Side-chain swaps in a nanobody modelled against a killer suppression protein

A phenylalanine sits on a short strand near the N-terminus of the target, a killer suppression protein from the Terrabacteria group. That strand and neighbouring helices form the site addressed here by a 125-residue nanobody (VHH). Nothing was measured at the bench: all structures and effects below are computer predictions.

Target sequence, possibly a single domain of the protein: MELTFATARLQRLFESQRELCRIHGGRCAKKLMTRLADLVAAPTLDEFRRLPGRCHELDGNRRGQLALDVEGGRRLIFSPNGSNIRRADGGLDWALVESVCVLEVVDYHD

Starting nanobody: DVQLVESGGGSVQAGGSLRLSCAASGKTFSIATVGWFRQAPGKEREGVAAGTPIFGKTYYADSVKGRFTVSLDNAENTVYLQMNSLKPEDTALYYCAASNVLSAKGLDPDKYQYWGQGTQVTVSS

This is the structural model for those sequences.
Amino acid sequence: MELTFATARLQRLFESQRELCRIHGGRCAKKLMTRLADLVAAPTLDEFRRLPGRCHELDGNRRGQLALDVEGGRRLIFSPNGSNIRRADGGLDWALVESVCVLEVVDYHD
Amino acid sequence: DVQLVESGGGSVQAGGSLRLSCAASGKTFSIATVGWFRQAPGKEREGVAAGTPIFGKTYYADSVKGRFTVSLDNAENTVYLQMNSLKPEDTALYYCAASNVLSAKGLDPDKYQYWGQGTQVTVSS
Repeated sequence: MELTFATARLQRLFESQRELCRIHGGRCAKKLMTRLADLVAAPTLDEFRRLPGRCHELDGNRRGQLALDVEGGRRLIFSPNGSNIRRADGGLDWALVESVCVLEVVDYHD
Repeated sequence: DVQLVESGGGSVQAGGSLRLSCAASGKTFSIATVGWFRQAPGKEREGVAAGTPIFGKTYYADSVKGRFTVSLDNAENTVYLQMNSLKPEDTALYYCAASNVLSAKGLDPDKYQYWGQGTQVTVSS
């Protein structure tokens, strides 16, 4: 898939392994880069679903976003790009998602 | 927003080497994928080499694997194409290209928004 980043600051963070390790720890930083590489390698979000990380859609204030498990309760948050990615019932069609926007890394303890 | 200027082209005998440079200016922090393309007279533009700086990954056309190397100098905002063991069929106008989208399809010209004007490479037998 094609990836974009929500901000230049976020893109620069992922371009700096040193800074990524400083903020998230070495183990989480390595998994974050693996998750990004897997997203780029998969042709659609549906193909990506087969990989580790329990990628799933969010609701509430994050409706329209997706979460991907990384390490130690940290998750990668992203949104689908494009306008022709929904089924007739209005739900997201994962097989039509060929591009995503990386939004943030969040820390959950549950 | 991004401007690309190629240099380093010229004439060389078969078996020789050339190094192309692509200087990037403008909003270079938005570049996620870089590529080298070439077009011979009467032929379609084809991808030669590409890279994604974020992963340190490179991609090559089968016709140039083992002979060409793409590299990046982040301090100079410059992309290089080292061309070794040149053949007459490598004769073409060579272009540098850049995209603000991270993609593994770096040899596809349709994935690029920014293009240089090209530099001529001529390989005589």

Numbering runs sequentially along each chain, not by an antibody scheme. All swaps are in the nanobody, and each variant is compared with the template, the best design up to that point. At the start, CDR1 lies by the target helix bearing Gln11, CDR2 reaches from Phe5 to the helix bearing Met33, and CDR3 runs beside the strand.

The first variant, p.Phe55Glu, replaces a CDR2 ring that rests against target Met33, Leu36, Ala37 and Val40. The swap is expected to hurt badly. No reliable binding arrangement emerges, probably because a carboxylate loses its water on this hydrophobic patch and finds no charged partner in return.

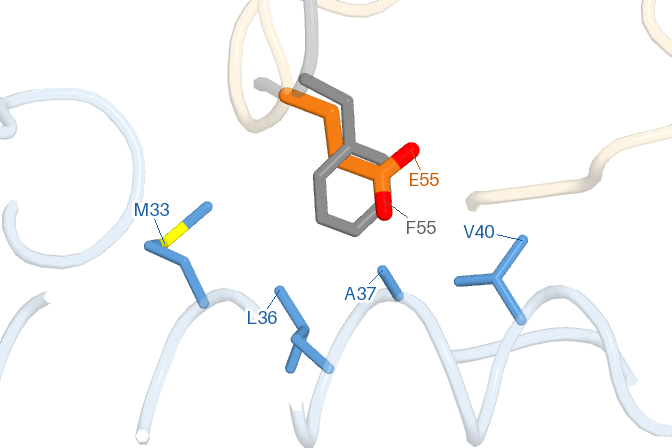
Close-up of p.Phe55Glu with target Met33, Leu36, Ala37 and Val40, showing the old side chain in gray, the new one in orange and target residues in blue. The close-ups each come from a single predicted structure, whose polar contacts are dashed; the text follows the consensus of the predictions, so the two can differ.

With p.Phe55Trp, the same ring on the Met33 to Val40 patch becomes a larger aromatic. This too is expected to hurt severely. The complex cannot be modelled with confidence, which suggests that hydrophobicity is not enough and that the indole is too big for the space.

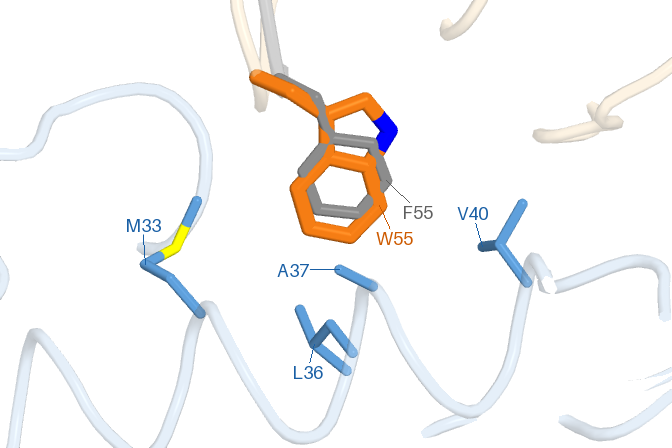
The p.Phe55Trp swap beside target Met33, Leu36, Ala37 and Val40.

In CDR1, p.Phe29Asp changes a residue that touches target Ala8 and hydrogen-bonds through its backbone to Gln11. Little difference is expected, and the template stays. Asp29 keeps the Ala8 contact and forms a salt bridge with target Arg12, but lacks the backbone bond, so gain and loss may cancel.

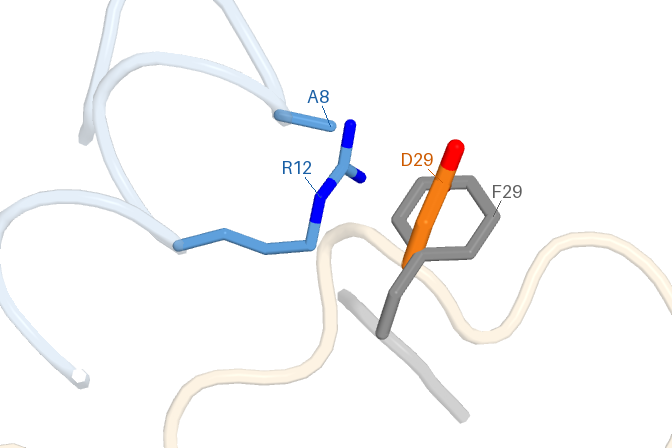
The p.Phe29Asp swap with target Ala8 and Arg12.

The variant p.Ile54Tyr alters the CDR2 residue nestled against target Phe5, Phe14 and Glu15. It is expected to hurt a great deal. The nanobody has no dependable placement, plausibly because a long, rigid ring cannot occupy the room that holds a compact aliphatic chain.

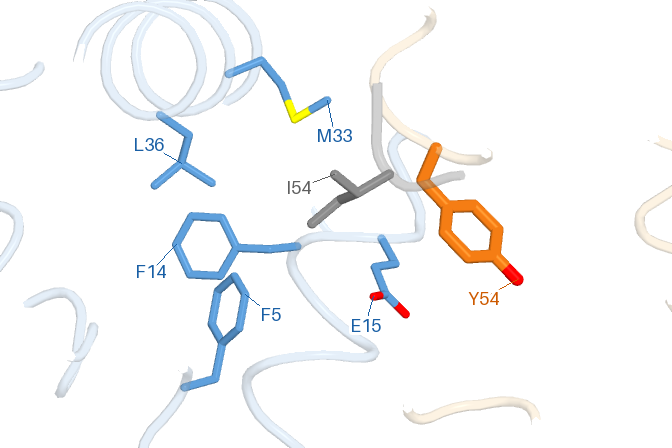
The p.Ile54Tyr swap among target Phe5, Phe14, Glu15, Met33 and Leu36.

In CDR3, p.Val101Thr puts a hydroxyl on a side chain that leans on target Glu2. The predicted effect is neutral, and the swap is not kept. Thr101 holds the same contact, as its similar shape would suggest. Elsewhere, nanobody Ser103 gains a hydrogen bond to Glu2 while Phe29 loses its backbone bond to Gln11.

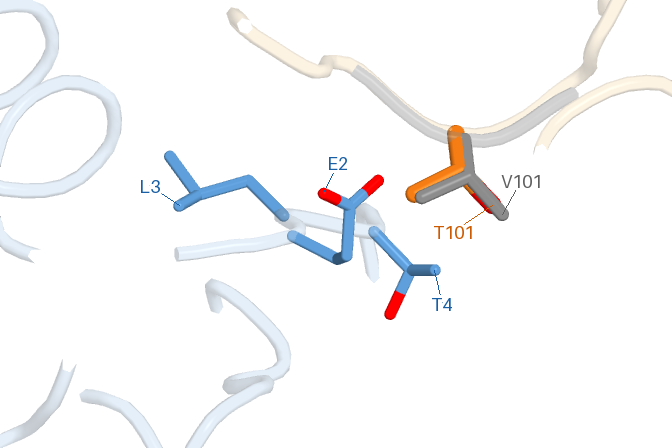
The p.Val101Thr swap with target Glu2, Leu3 and Thr4.

One variant combines p.Ser30Leu and p.Lys111Thr. Ser30 in CDR1 only grazes target Gln11, whereas Lys111 in CDR3 forms a salt bridge with target Glu2. Together the swaps are expected to hurt. Leu30 remains peripheral, and the short, uncharged Thr111 scarcely reaches Glu2. The lost charge pair is the likelier cause, although neither swap is tested alone.

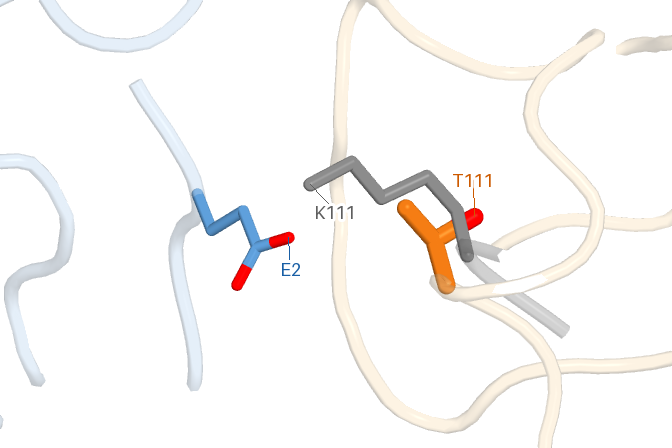
The p.Lys111Thr swap with target Glu2.

The swap p.Ile54His sets an imidazole where isoleucine meets target Phe5, Phe14 and Glu15. A large loss is expected. As with tyrosine, no trustworthy complex results, so even a smaller polar ring seems ill suited to this largely hydrophobic recess.

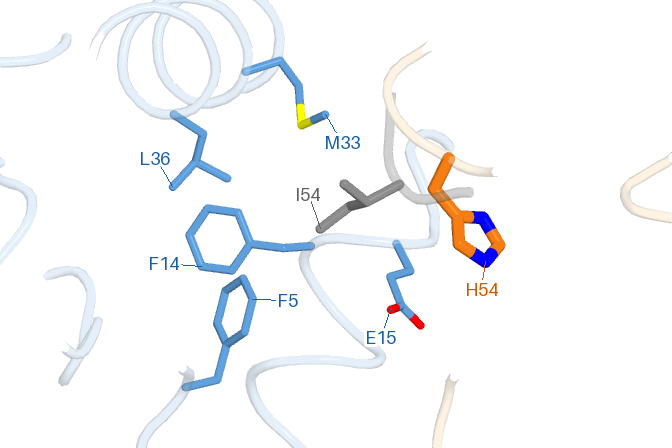
The p.Ile54His swap among target Phe5, Phe14, Glu15, Met33 and Leu36.

The variant p.Leu102Ile moves the branch point of a CDR3 side chain that contacts target Leu3 and Val40, while its backbone hydrogen-bonds to the backbone of Leu3. This is expected to help, and it becomes the template. Ile102 retains all of those interactions, nanobody Ile54 now reaches target Met33, and Phe29 gives up its backbone bond to Gln11. Beta-branched residues favor an extended backbone, so isoleucine may steady the pairing with the target strand.

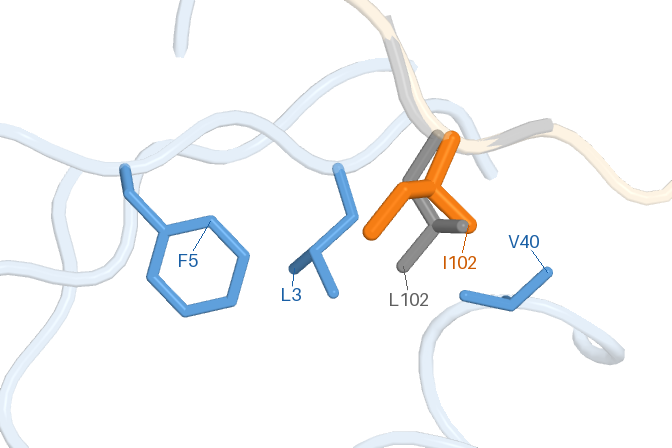
The p.Leu102Ile swap with target Leu3, Phe5 and Val40.

On this template, p.Ser30Gly removes a CDR1 side chain that just brushes target Gln11. It is expected neither to help nor to hurt, and is set aside. Gly30 only skims Gln11 and Arg12, consistent with the serine contributing little.

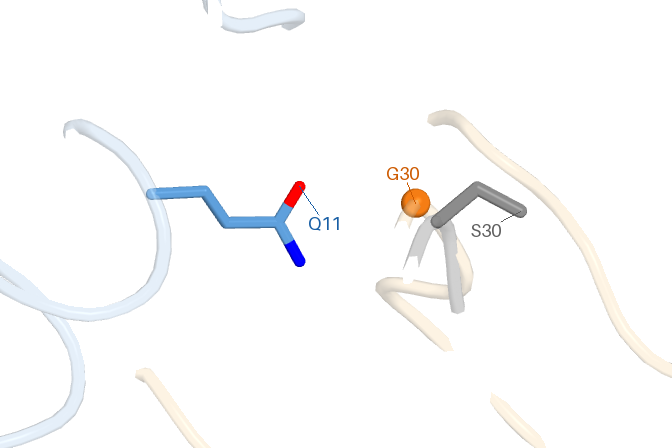
The p.Ser30Gly swap with target Gln11.

Next, p.Ala32Lys is paired with p.Ile102Asn. Ala32 in CDR1 lies at the fringe of target Gln11 and Glu15, while Ile102 pairs with the strand at Leu3 and contacts Val40. The combination is expected to hurt greatly. No credible binding mode is found. A polar amide between Leu3 and Val40 is a plausible cause, but the lysine may share the blame.

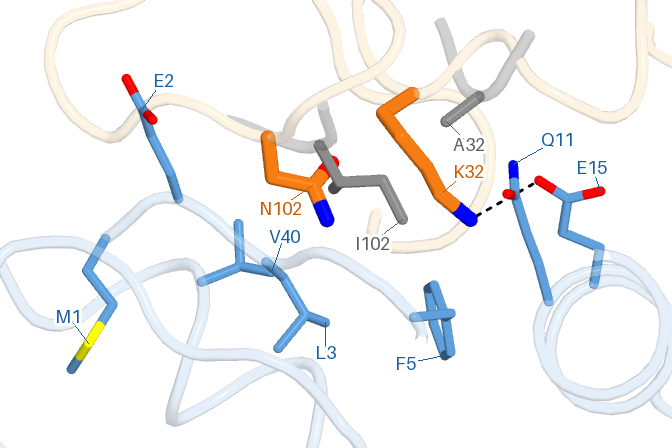
The p.Ile102Asn and p.Ala32Lys swaps with target Met1, Glu2, Leu3, Phe5, Gln11, Glu15 and Val40.

The swap p.Ser103His enlarges a CDR3 residue in faint contact with target Glu2 and Val40. It is expected to hurt. His103 touches Met1, Glu2 and Val40 only lightly, and nanobody Ile102 gains a contact with Phe5. These contacts do not explain the loss, though added bulk may disturb the loop.

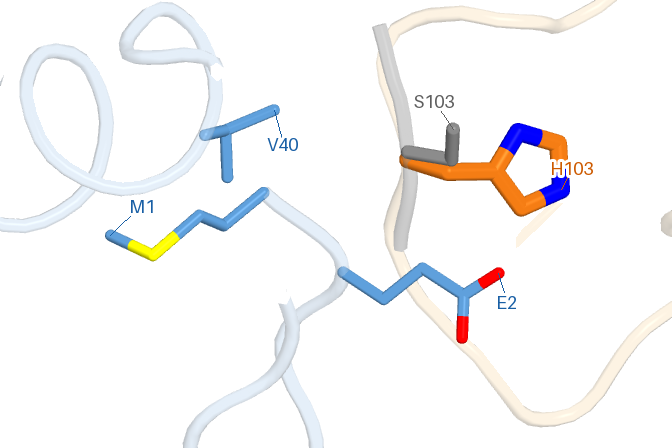
The p.Ser103His swap with target Met1, Glu2 and Val40.

Another variant carries p.Thr28Leu and p.Phe55Gln. Thr28 in CDR1 has no consistent target partner, whereas Phe55 covers Met33, Leu36, Ala37 and Val40. The pair is expected to hurt heavily. The modelled complex is unreliable, and given the other results at position 55, the polar glutamine is the stronger suspect, though it is not isolated.

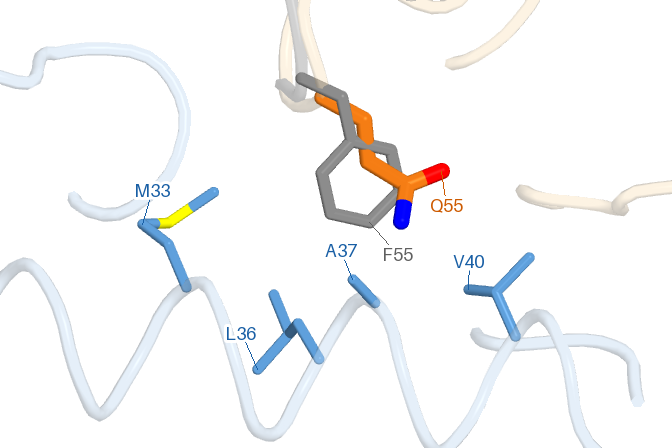
The p.Phe55Gln swap beside target Met33, Leu36, Ala37 and Val40.

In p.Ala104Thr, a CDR3 alanine that hardly reaches target Val40 acquires a branched side chain. No real change is expected, so alanine stays. Thr104 does settle against Val40, but the added contact apparently counts for little, perhaps because its hydroxyl is a poor match for valine.

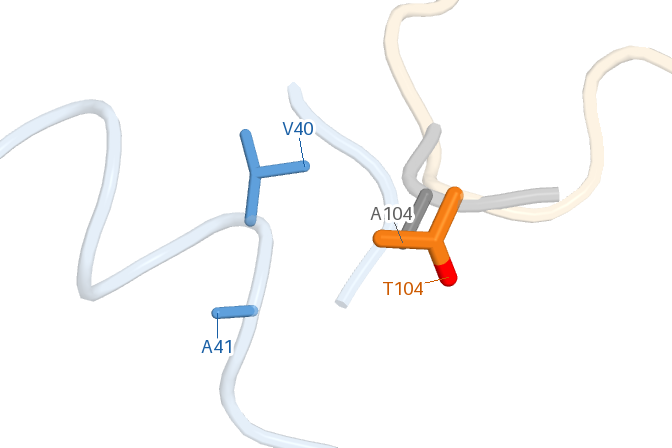
The p.Ala104Thr swap with target Val40 and Ala41.

The swap p.Phe55Tyr adds only a hydroxyl to the ring lying on target Met33, Leu36, Ala37 and Val40. It is expected to hurt, though less drastically than the other replacements here. Tyr55 keeps Met33, Ala37 and Val40 but loses Leu36, and nanobody Ile54 leaves Met33 as Pro53 meets Glu15. The patch seems to have no place for a polar tip, which may push CDR2 aside.

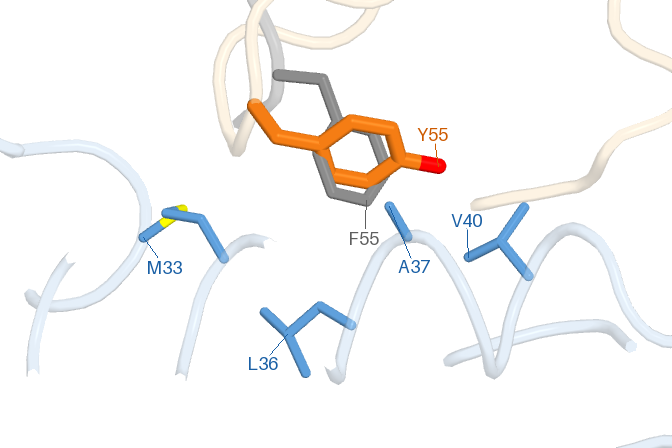
The p.Phe55Tyr swap beside target Met33, Leu36, Ala37 and Val40.

The swap p.Phe29Asp returns on the Ile102 template, where Phe29 rests on target Ala8 without a backbone bond to Gln11. This time it is expected to help, and it is carried forward. Asp29 makes only glancing contact with Ala8, Gln11 and Arg12, so no specific interaction accounts for the gain. An acid near Arg12 may suit this edge of the site, and this template has no Gln11 bond at position 29 to lose. The same swap can evidently fare differently on different backgrounds.

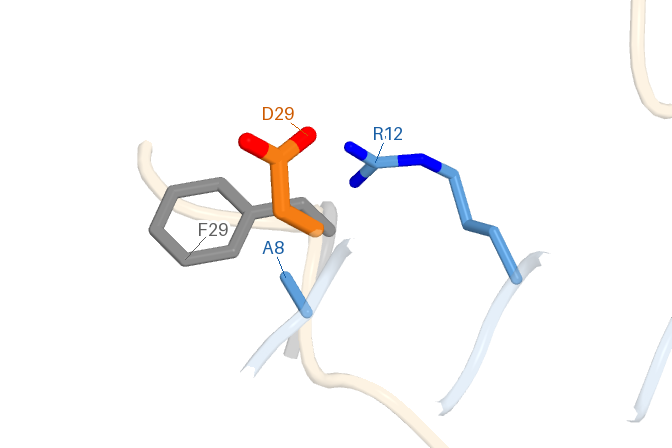
The p.Phe29Asp swap on the Ile102 template, with target Ala8 and Arg12.

With p.Ser103Arg, a long cation replaces the serine that skirts target Met1, Glu2 and Val40. The variant is expected to hurt. Arg103 nevertheless lies against Glu2 and forms a salt bridge with it. Lys111 already pairs with that glutamate, so a second charge may add little, and the histidine result likewise suggests that position 103 prefers a small residue.

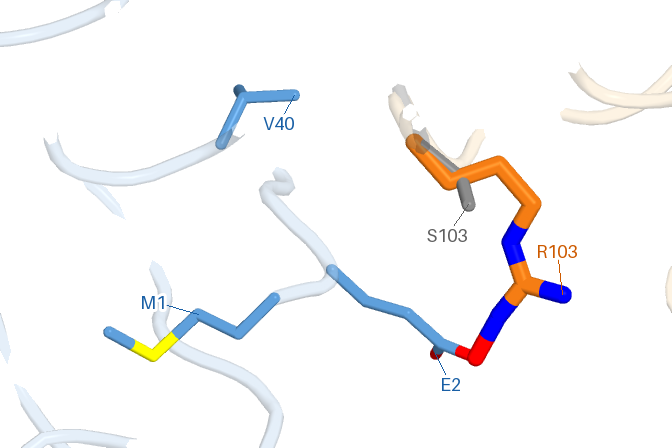
The p.Ser103Arg swap with target Met1, Glu2 and Val40.

A further variant joins p.Ala32Leu with p.Ile54Val. Ala32 is marginal to target Gln11 and Glu15, while Ile54 contacts Phe5, Phe14, Glu15 and Met33. The two together are expected to help, and both enter the template. Leu32 sits against Phe5 and Gln11, and the shorter Val54 keeps Phe5 and Glu15 but releases Phe14 and Met33. Nanobody Asp29 gains the backbone bond to Gln11, and Pro53 meets Glu15. Growing one side chain while trimming the other may give a better fit around Phe5, but neither can be credited separately.

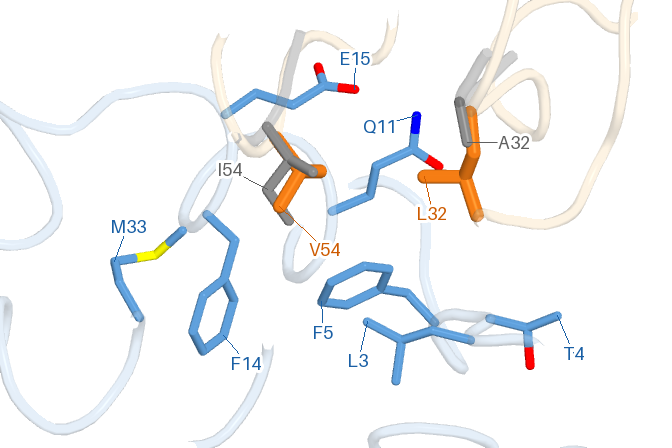
The p.Ile54Val and p.Ala32Leu swaps with target Leu3, Thr4, Phe5, Gln11, Phe14, Glu15 and Met33.

The variant p.Leu32Lys puts a charge on the CDR1 residue that lies against target Phe5 and Gln11. It is expected to hurt, so leucine remains. Lys32 contacts Thr4, Phe5 and Gln11 and hydrogen-bonds to Gln11, but Asp29 loses its backbone bond to that residue. The new contacts probably do not repay the cost of holding a charge beside an aromatic ring.

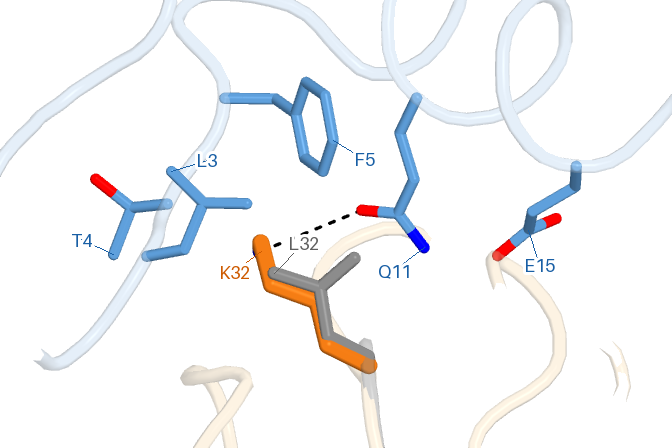
The p.Leu32Lys swap with target Leu3, Thr4, Phe5, Gln11 and Glu15.

The best design overall carries p.Phe29Asp, p.Ala32Leu, p.Ile54Val and p.Leu102Ile. It is predicted to be far better than the starting nanobody, and its interface is modelled with confidence.

Final nanobody: DVQLVESGGGSVQAGGSLRLSCAASGKTDSILTVGWFRQAPGKEREGVAAGTPVFGKTYYADSVKGRFTVSLDNAENTVYLQMNSLKPEDTALYYCAASNVISAKGLDPDKYQYWGQGTQVTVSS

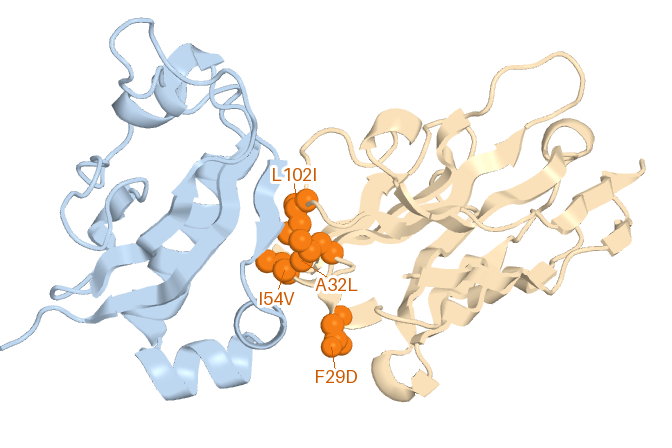
The whole final complex, with the target in pale blue, the nanobody in pale orange and side chains that differ from the start as orange spheres.

Against this target, the predictions favor closely fitted hydrophobic side chains at the centre of the interface. Nanobody position 55 wants phenylalanine on target Met33, Leu36, Ala37 and Val40. Target Phe5 is best met by aliphatic residues, with leucine at 32 and valine at 54 as a pair. At 102, isoleucine is preferred to leucine for covering target Leu3 and Val40 while the backbone pairs with the strand. Around this core, the favored design has backbone bonds from Asp29 and Ile31 to target Gln11, Pro53 against Glu15, Val101 against Glu2 and Thr4, and a salt bridge from Lys111 to Glu2.

The predictions tolerate glycine at 30 and threonine at 101 or 104, without gain. They disfavor larger or more polar residues at 55, rings at 54, lysine at 32 and bulky residues at 103. On the weaker evidence of paired swaps, they also argue against a polar residue at 102 and against removing the charge at 111. An added salt bridge or hydrogen bond is not in itself expected to improve binding.